The target is a YozE SAM-like domain-containing protein from Flammeovirga.

Target sequence: MIEKFRDFIFSISNEDSAQSDLARHIMIDTNFPWDTSIEEIKGYLDFHTSMGGTNDVFQILIKNFAKYLQ

Starting minibinder sequence: PPLAGVPMAELVERMSNVHLYLRRTVERLPRSRRRGFAGEIRQFLADIARKVTAAQLAELRRRVGADFDAVIREAEQ

Predicted structure:
């Protein structure tokens, strides 16, 4: 799962979209919790943005990751 | 307030996900880094208090306040 999530992030990192901007920030974030649950990742993003707009973009990204896995 | 339109069920779920992240992080941090992290948790809570209505804040404190108090105490040990 984690390797597939990392692969997905890299696969969308060259687009002109809010999802791609988030993917690029995730790629360079040395503190990003790759080896954990989606719930913990959502918590990480909400913690570091004080529940800012990136959580909404992340939910879109997770929906697209589910499609990527099919 | 920026989060005034967010349903309480969603706010509780998002705060619970934050709490999960915080607990797991405190478990991993070396003792020397934990007090600084407790300060970050307090700053996060202060930021959220400015982003919600008074009614939302009261309900959040009732539903998840003890969880956040506990993780702060654990970090400050």
């Amino acid at each position: 799962m984690i390797e597939k999530f990392r692969d997905f992030i890299f696969s969308i990192s060259n687009e002109d979209s809010a999802q791609s901007d988030l993917a690029r920030h995730i790629m360079i974030d040395t503190n990003f919790p790759w080896d954990t649950s989606i719930e913990e990742i959502k918590g990480y993003l909400d913690f570091h943005t004080s529940m800012g707009g990136t959580n909404d973009v992340f939910q879109i990204l997770i929906k697209n990751f589910a499609k990527y896995l099919q | 307030p920026p989060l005034a339109g967010v349903p309480m069920a969603e706010l509780v779920e998002r705060m619970s996900n934050v709490h999960l992240y915080l607990r797991r992080t405190v478990e991993r941090l070396p003792r020397s880094r934990r007090r600084g992290f407790a300060g970050e948790i307090r700053q996060f809570l202060a930021d959220i208090a400015r982003k919600v209505t008074a009614a939302q804040l009261a309900e959040l404190r009732r539903r998840v306040g003890a969880d956040f108090d506990a993780v702060i105490r654990e970090a400050e040990q």

All structures and binding outcomes described here are computed, and none has been tested by experiment.

The first round introduces N17R/V18W/E40L into the binder and yields a far poorer predicted binder. In the starting design, Asn17 rests against target Glu39, Val18 against target Gly43, Asp46 and Phe47, and Glu40 grazes target Phe47. The variant cannot be placed reliably on the target. Tryptophan may be too large for the valine's site, although the substitutions are not tested separately. The starting design remains the current lead.

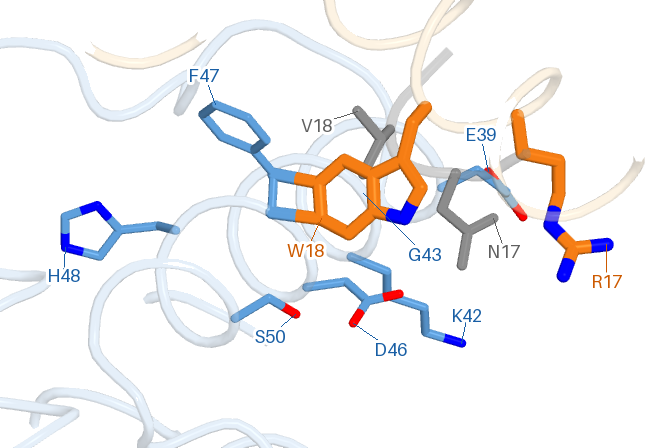
V18W and N17R near target Glu39, Gly43, Asp46 and Phe47, with old side chains in gray, new ones in orange and target residues in blue. Only one of the repeated predictions is pictured each time, with dashes for its possible hydrogen bonds; the text follows the consensus of the predictions, so the two can differ.

In the second round, L11F/Y21W/E40D gives a better predicted binder, which becomes the current lead. On the binder's first helix, Trp21 keeps the tyrosine's contacts with target Glu40, Gly43, Tyr44 and Phe47 and also reaches His48. Phe11 settles against target Met51, which leucine only brushed, while Asp40 stays at the fringe of target Phe47. The larger aromatic surfaces plausibly outweigh losses elsewhere, including binder Arg28's salt bridge to target Glu40, but no single substitution can be credited.

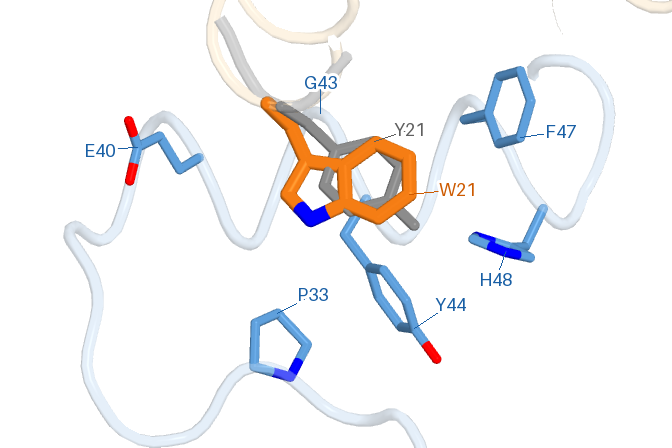
Y21W among target Glu40, Gly43, Tyr44, Phe47 and His48.

W21Y/R24E, in round three, is a much poorer predicted binder, with no dependable bound arrangement. It removes the tryptophan that reached target His48 and replaces Arg24, which formed a salt bridge with target Glu40, with an acid. Since the starting design tolerated tyrosine, repulsion between like charges is a likely contributor.

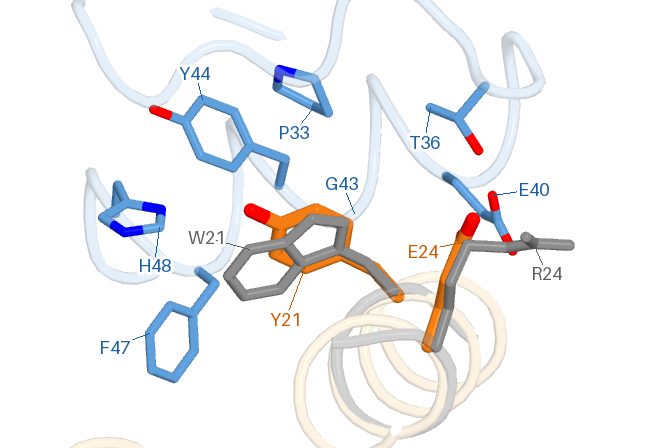
W21Y and R24E overlaid on the lead's pose, near target Glu40, Tyr44, Phe47 and His48.

Round four tests N17A alone, and the result is a poorer predicted binder. Asparagine lay against target Glu39, whereas alanine only skims Glu39 and Gly43. Binder Leu20 regains contact with target Glu39, but apparently cannot compensate for the shortened side chain.

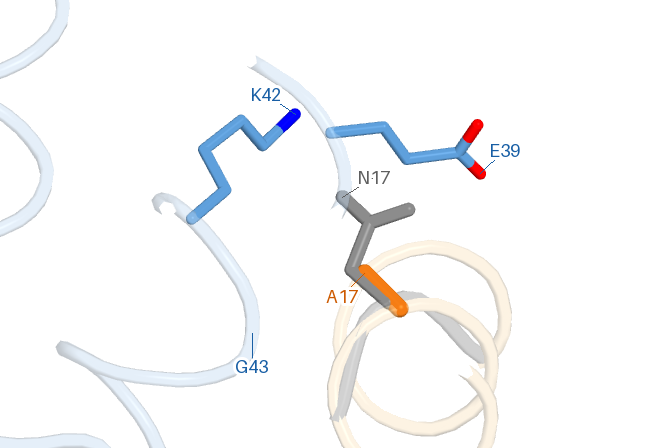
N17A beside target Glu39, Lys42 and Gly43.

With K51T, round five produces a far poorer predicted binder. Lys51, on the binder's second helix, donated a hydrogen bond to the backbone of target Ser50; threonine, probably too short to reach, makes no lasting contact. Binder Phe11 also loses target Met51, and binder Phe44 loses both Ser50 and Met51.

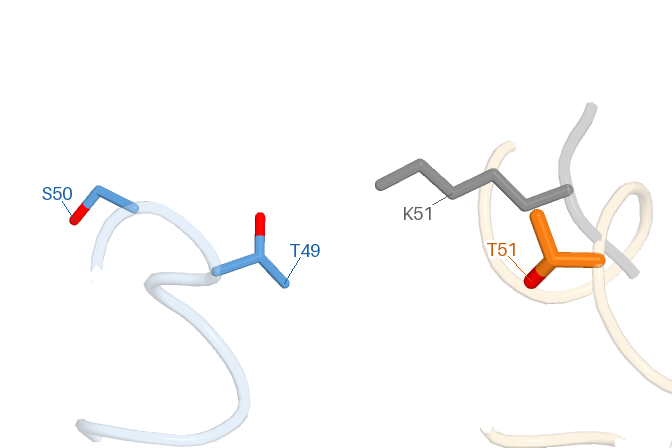
K51T beside target Thr49 and Ser50.

The sixth round's N17S/F44L is likewise a far poorer predicted binder and has no reliable docked position. Both side chains shrink: Asn17 had met target Glu39, and Phe44 had covered target Phe47, Ser50 and Met51. Lost packing at either site could be responsible.

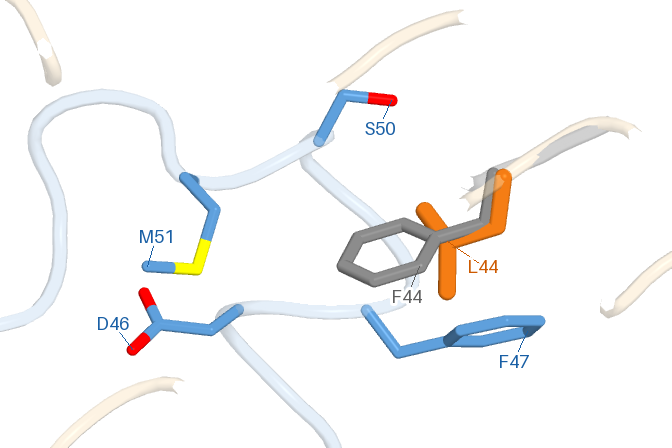
F44L overlaid on the lead's pose, near target Phe47, Ser50 and Met51.

D40Y makes a better predicted binder in round seven and is carried forward. Binder Asp40 grazed target Phe47, and tyrosine only lightly touches Phe47 and Met51. Elsewhere, binder Arg14 gains a hydrogen bond to target Asn55, Leu20 recovers target Glu39, and Arg28 recovers its salt bridge to target Glu40, while binder Leu3, Phe11 and Arg14 release target Met51. An aromatic ring may suit this nonpolar patch better than a charge, though the benefit could also be indirect.

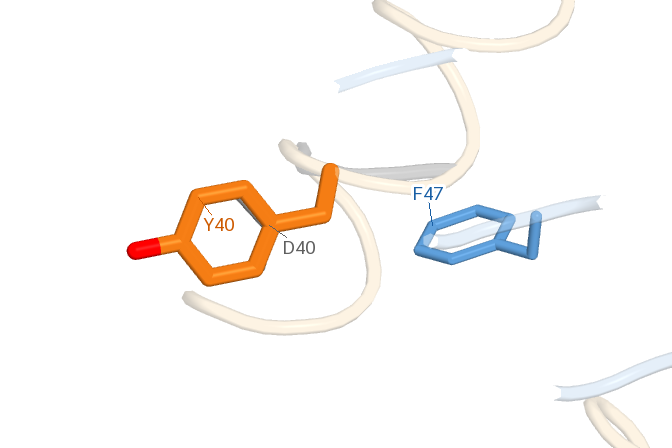
D40Y beside target Phe47, with the earlier binder overlaid on the new pose.

After P1G in round eight, the design is a comparable predicted binder, and the current lead is retained. The terminal proline had no persistent contact, and glycine merely brushes target Asp56, consistent with a peripheral position.

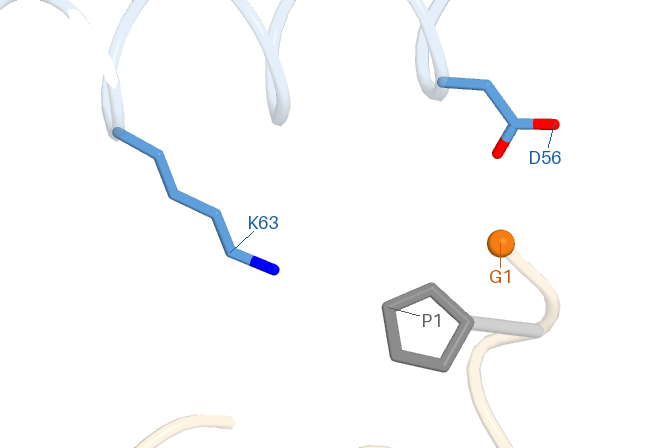
P1G near target Asp56 and Lys63.

Round nine combines R14K/L22M into a much poorer predicted binder. Lys14 preserves the salt bridge to target Asp46 and meets Met51, but lacks arginine's hydrogen bond to Asn55. Met22 contacts target Phe47 as leucine did, yet binder Val18 loses that ring, and packing around target Met51 is redistributed. Arginine's branched head may be needed to engage Asp46 and Asn55 together, although methionine could share the blame.

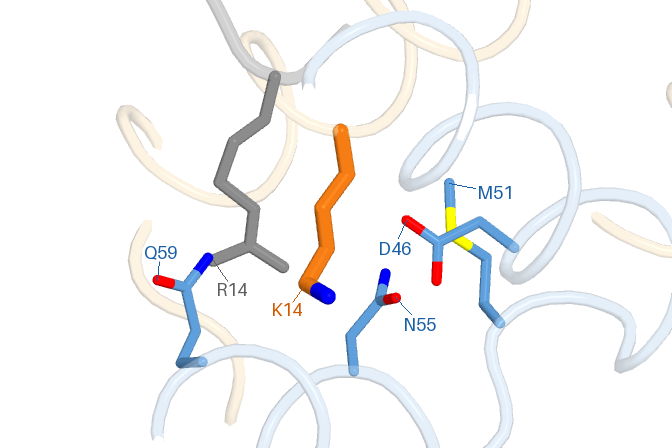
R14K among target Asp46, Met51, Asn55 and Gln59.

A far poorer predicted binder also follows from E10K in round ten. Binder Glu10 only grazed target Gln59, yet the lysine variant has no credible placement. So slight a contact does not explain the loss.

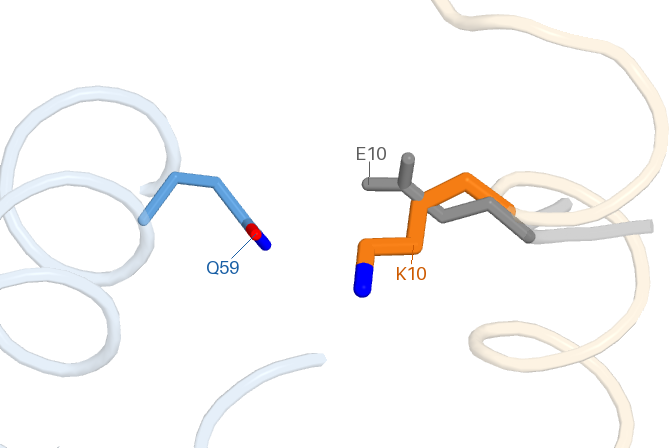
E10K beside target Gln59.

In round eleven, N17S on its own is a far poorer predicted binder. Like alanine, serine trades asparagine's packing against target Glu39 for glancing contact with Glu39 and Gly43. Polarity alone therefore seems insufficient, and the position probably needs asparagine's reach.

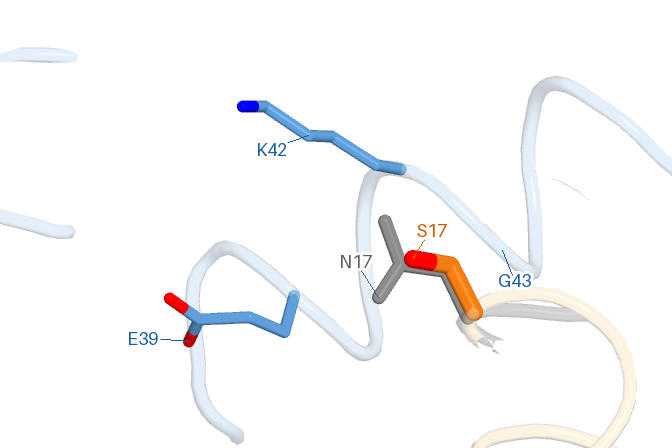
N17S beside target Glu39, Lys42 and Gly43.

The twelfth round, Y40W/Q43M, gives a much poorer predicted binder that cannot be docked with confidence. In the current lead, Tyr40 borders target Phe47 and Met51, and Gln43 lies against target Met51. Adding nonpolar bulk does not help here, perhaps because of crowding, but the cause is unresolved.

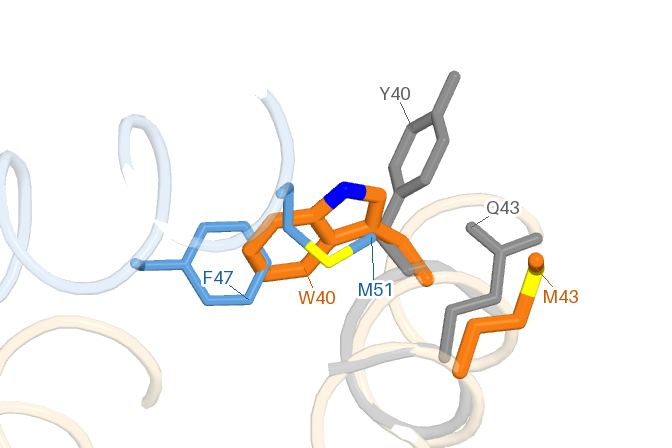
Y40W and Q43M overlaid on the lead's pose, near target Phe47 and Met51.

L20I/L22I, in round thirteen, is a far poorer predicted binder. Ile20 keeps leucine's contact with target Glu40 but loses Glu39, and Ile22 still meets target Phe47. At target Met51, binder Gln43 gives way to Leu3, Phe11 and Arg14. Isoleucine branches nearer the backbone and favors helices less than leucine, which may explain why a change of shape alone costs so much.

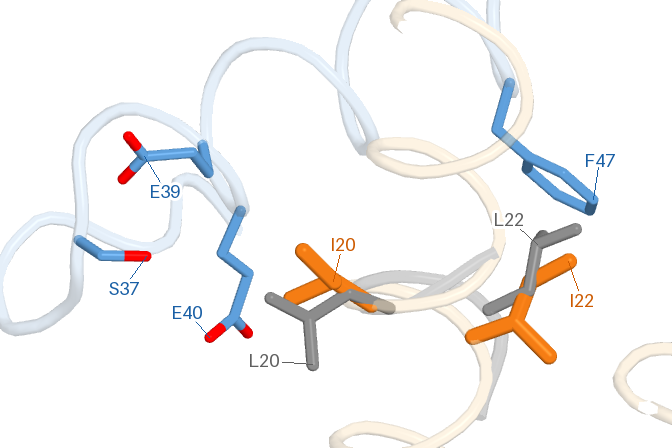
L20I and L22I near target Glu39, Glu40 and Phe47.

Round fourteen applies W21Y/R33Q/Y40E and returns a poorer predicted binder. Tyr21 no longer reaches target His48, binder Glu40 lacks tyrosine's light touch on target Met51, and position 33 has no stable contact either way. Binder Arg14 also loses its hydrogen bond to target Asn55. The result supports the value of Trp21 and Tyr40 without separating them.

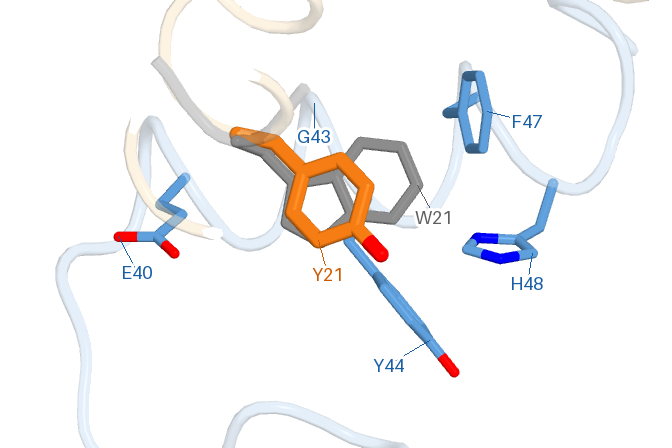
W21Y among target Glu40, Gly43, Tyr44, Phe47 and His48.

R14H leaves the design a far poorer predicted binder in round fifteen, without a trustworthy bound structure. Arginine linked target Asp46 and Asn55. Histidine is shorter and mostly uncharged, so it probably sustains neither the salt bridge nor the hydrogen bond.

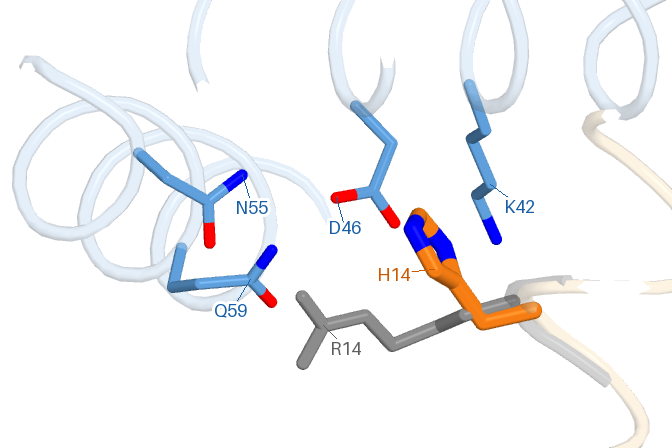
R14H overlaid on the lead's pose, near target Asp46, Asn55 and Gln59.

From P1D/N17A/R28H in round sixteen comes a much poorer predicted binder, again with no reliable placement. Pro1 had no regular partner, but Asn17 met target Glu39 and Arg28 paired with target Glu40. N17A was already unfavorable alone, and removing a positive charge near an acidic surface may compound it.

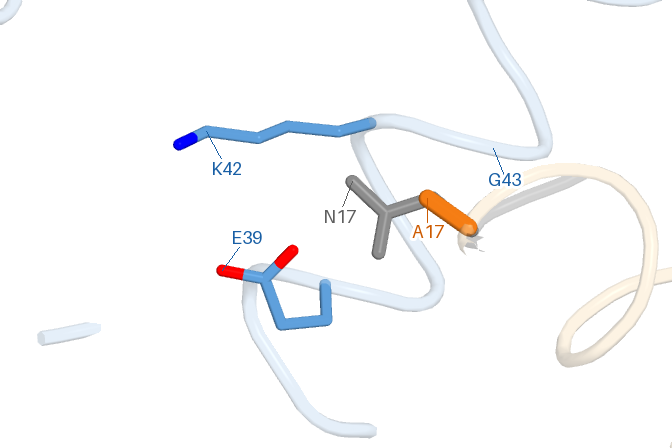
N17A near target Glu39, Lys42 and Gly43.

In round seventeen, F11L/R24N is a better predicted binder and becomes the current lead. By this stage Arg24 only rested against target Glu40, without its earlier salt bridge; Asn24 keeps that packing and adds a hydrogen bond. Neither residue at binder position 11 holds a steady contact. The new bond is thus the likelier source of the gain, which comes despite the loss of Arg28's salt bridge to target Glu40 and Phe44's contact with target Met51.

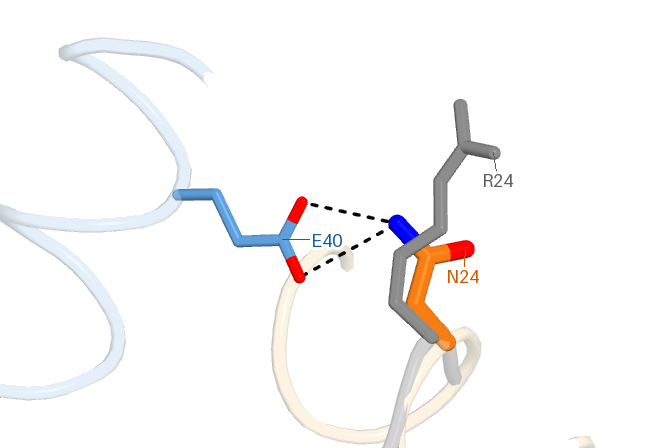
R24N beside target Glu40.

Round eighteen introduces F44I, creating a far poorer predicted binder whose position on the target is uncertain. Binder Phe44 lay against target Phe47 and Ser50. Together with the earlier leucine-containing variant, this suggests that a smaller aliphatic side chain cannot replace the flat ring.

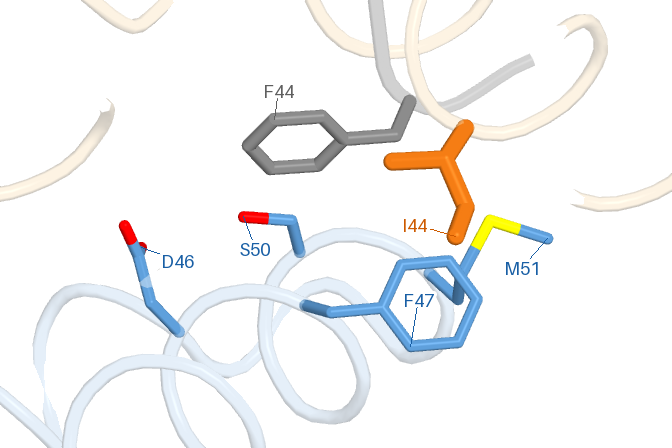
F44I near target Asp46, Phe47, Ser50 and Met51.

The best design overall is that of round seventeen, a far better predicted binder than the start, with a confidently modelled interface. Because position 11 has returned to leucine, its net substitutions are Y21W/R24N/E40Y.

Final sequence: PPLAGVPMAELVERMSNVHLWLRNTVERLPRSRRRGFAGYIRQFLADIARKVTAAQLAELRRRVGADFDAVIREAEQ

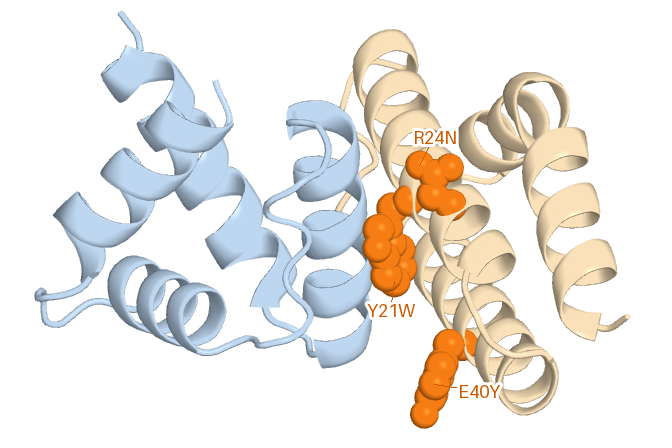
The final complex, with the target in pale blue, the binder in pale orange and side chains that differ from the start as orange spheres.

The predictions favor a binder that covers the target's nonpolar patch around Phe47 and Met51 and meets its polar margins with side chains of suitable reach. Binder Val18, Trp21, Leu22 and Phe44 surround target Phe47, with compact or leucine-shaped side chains apparently suiting positions 18 and 22 and large aromatics suiting 21 and 44. Binder Tyr40 and Gln43 cover target Met51, and tyrosine is preferred to aspartate at position 40. At one margin, the predictions favor arginine at position 14 to join target Asp46 and Asn55. At the other, binder Asn17 and Leu20 lie against target Glu39, and Asn24 supplies a hydrogen bond to target Glu40.

The predictions disfavor shortening binder Asn17, replacing Arg14 or removing the ring of Phe44. They also disfavor E10K and K51T, although neither position is among the final design's main contacts. With less certainty, because these substitutions came in combination, they argue against an acid at position 24, added bulk at 18, isoleucine at 20 and 22, and tryptophan at 40 alongside methionine at 43.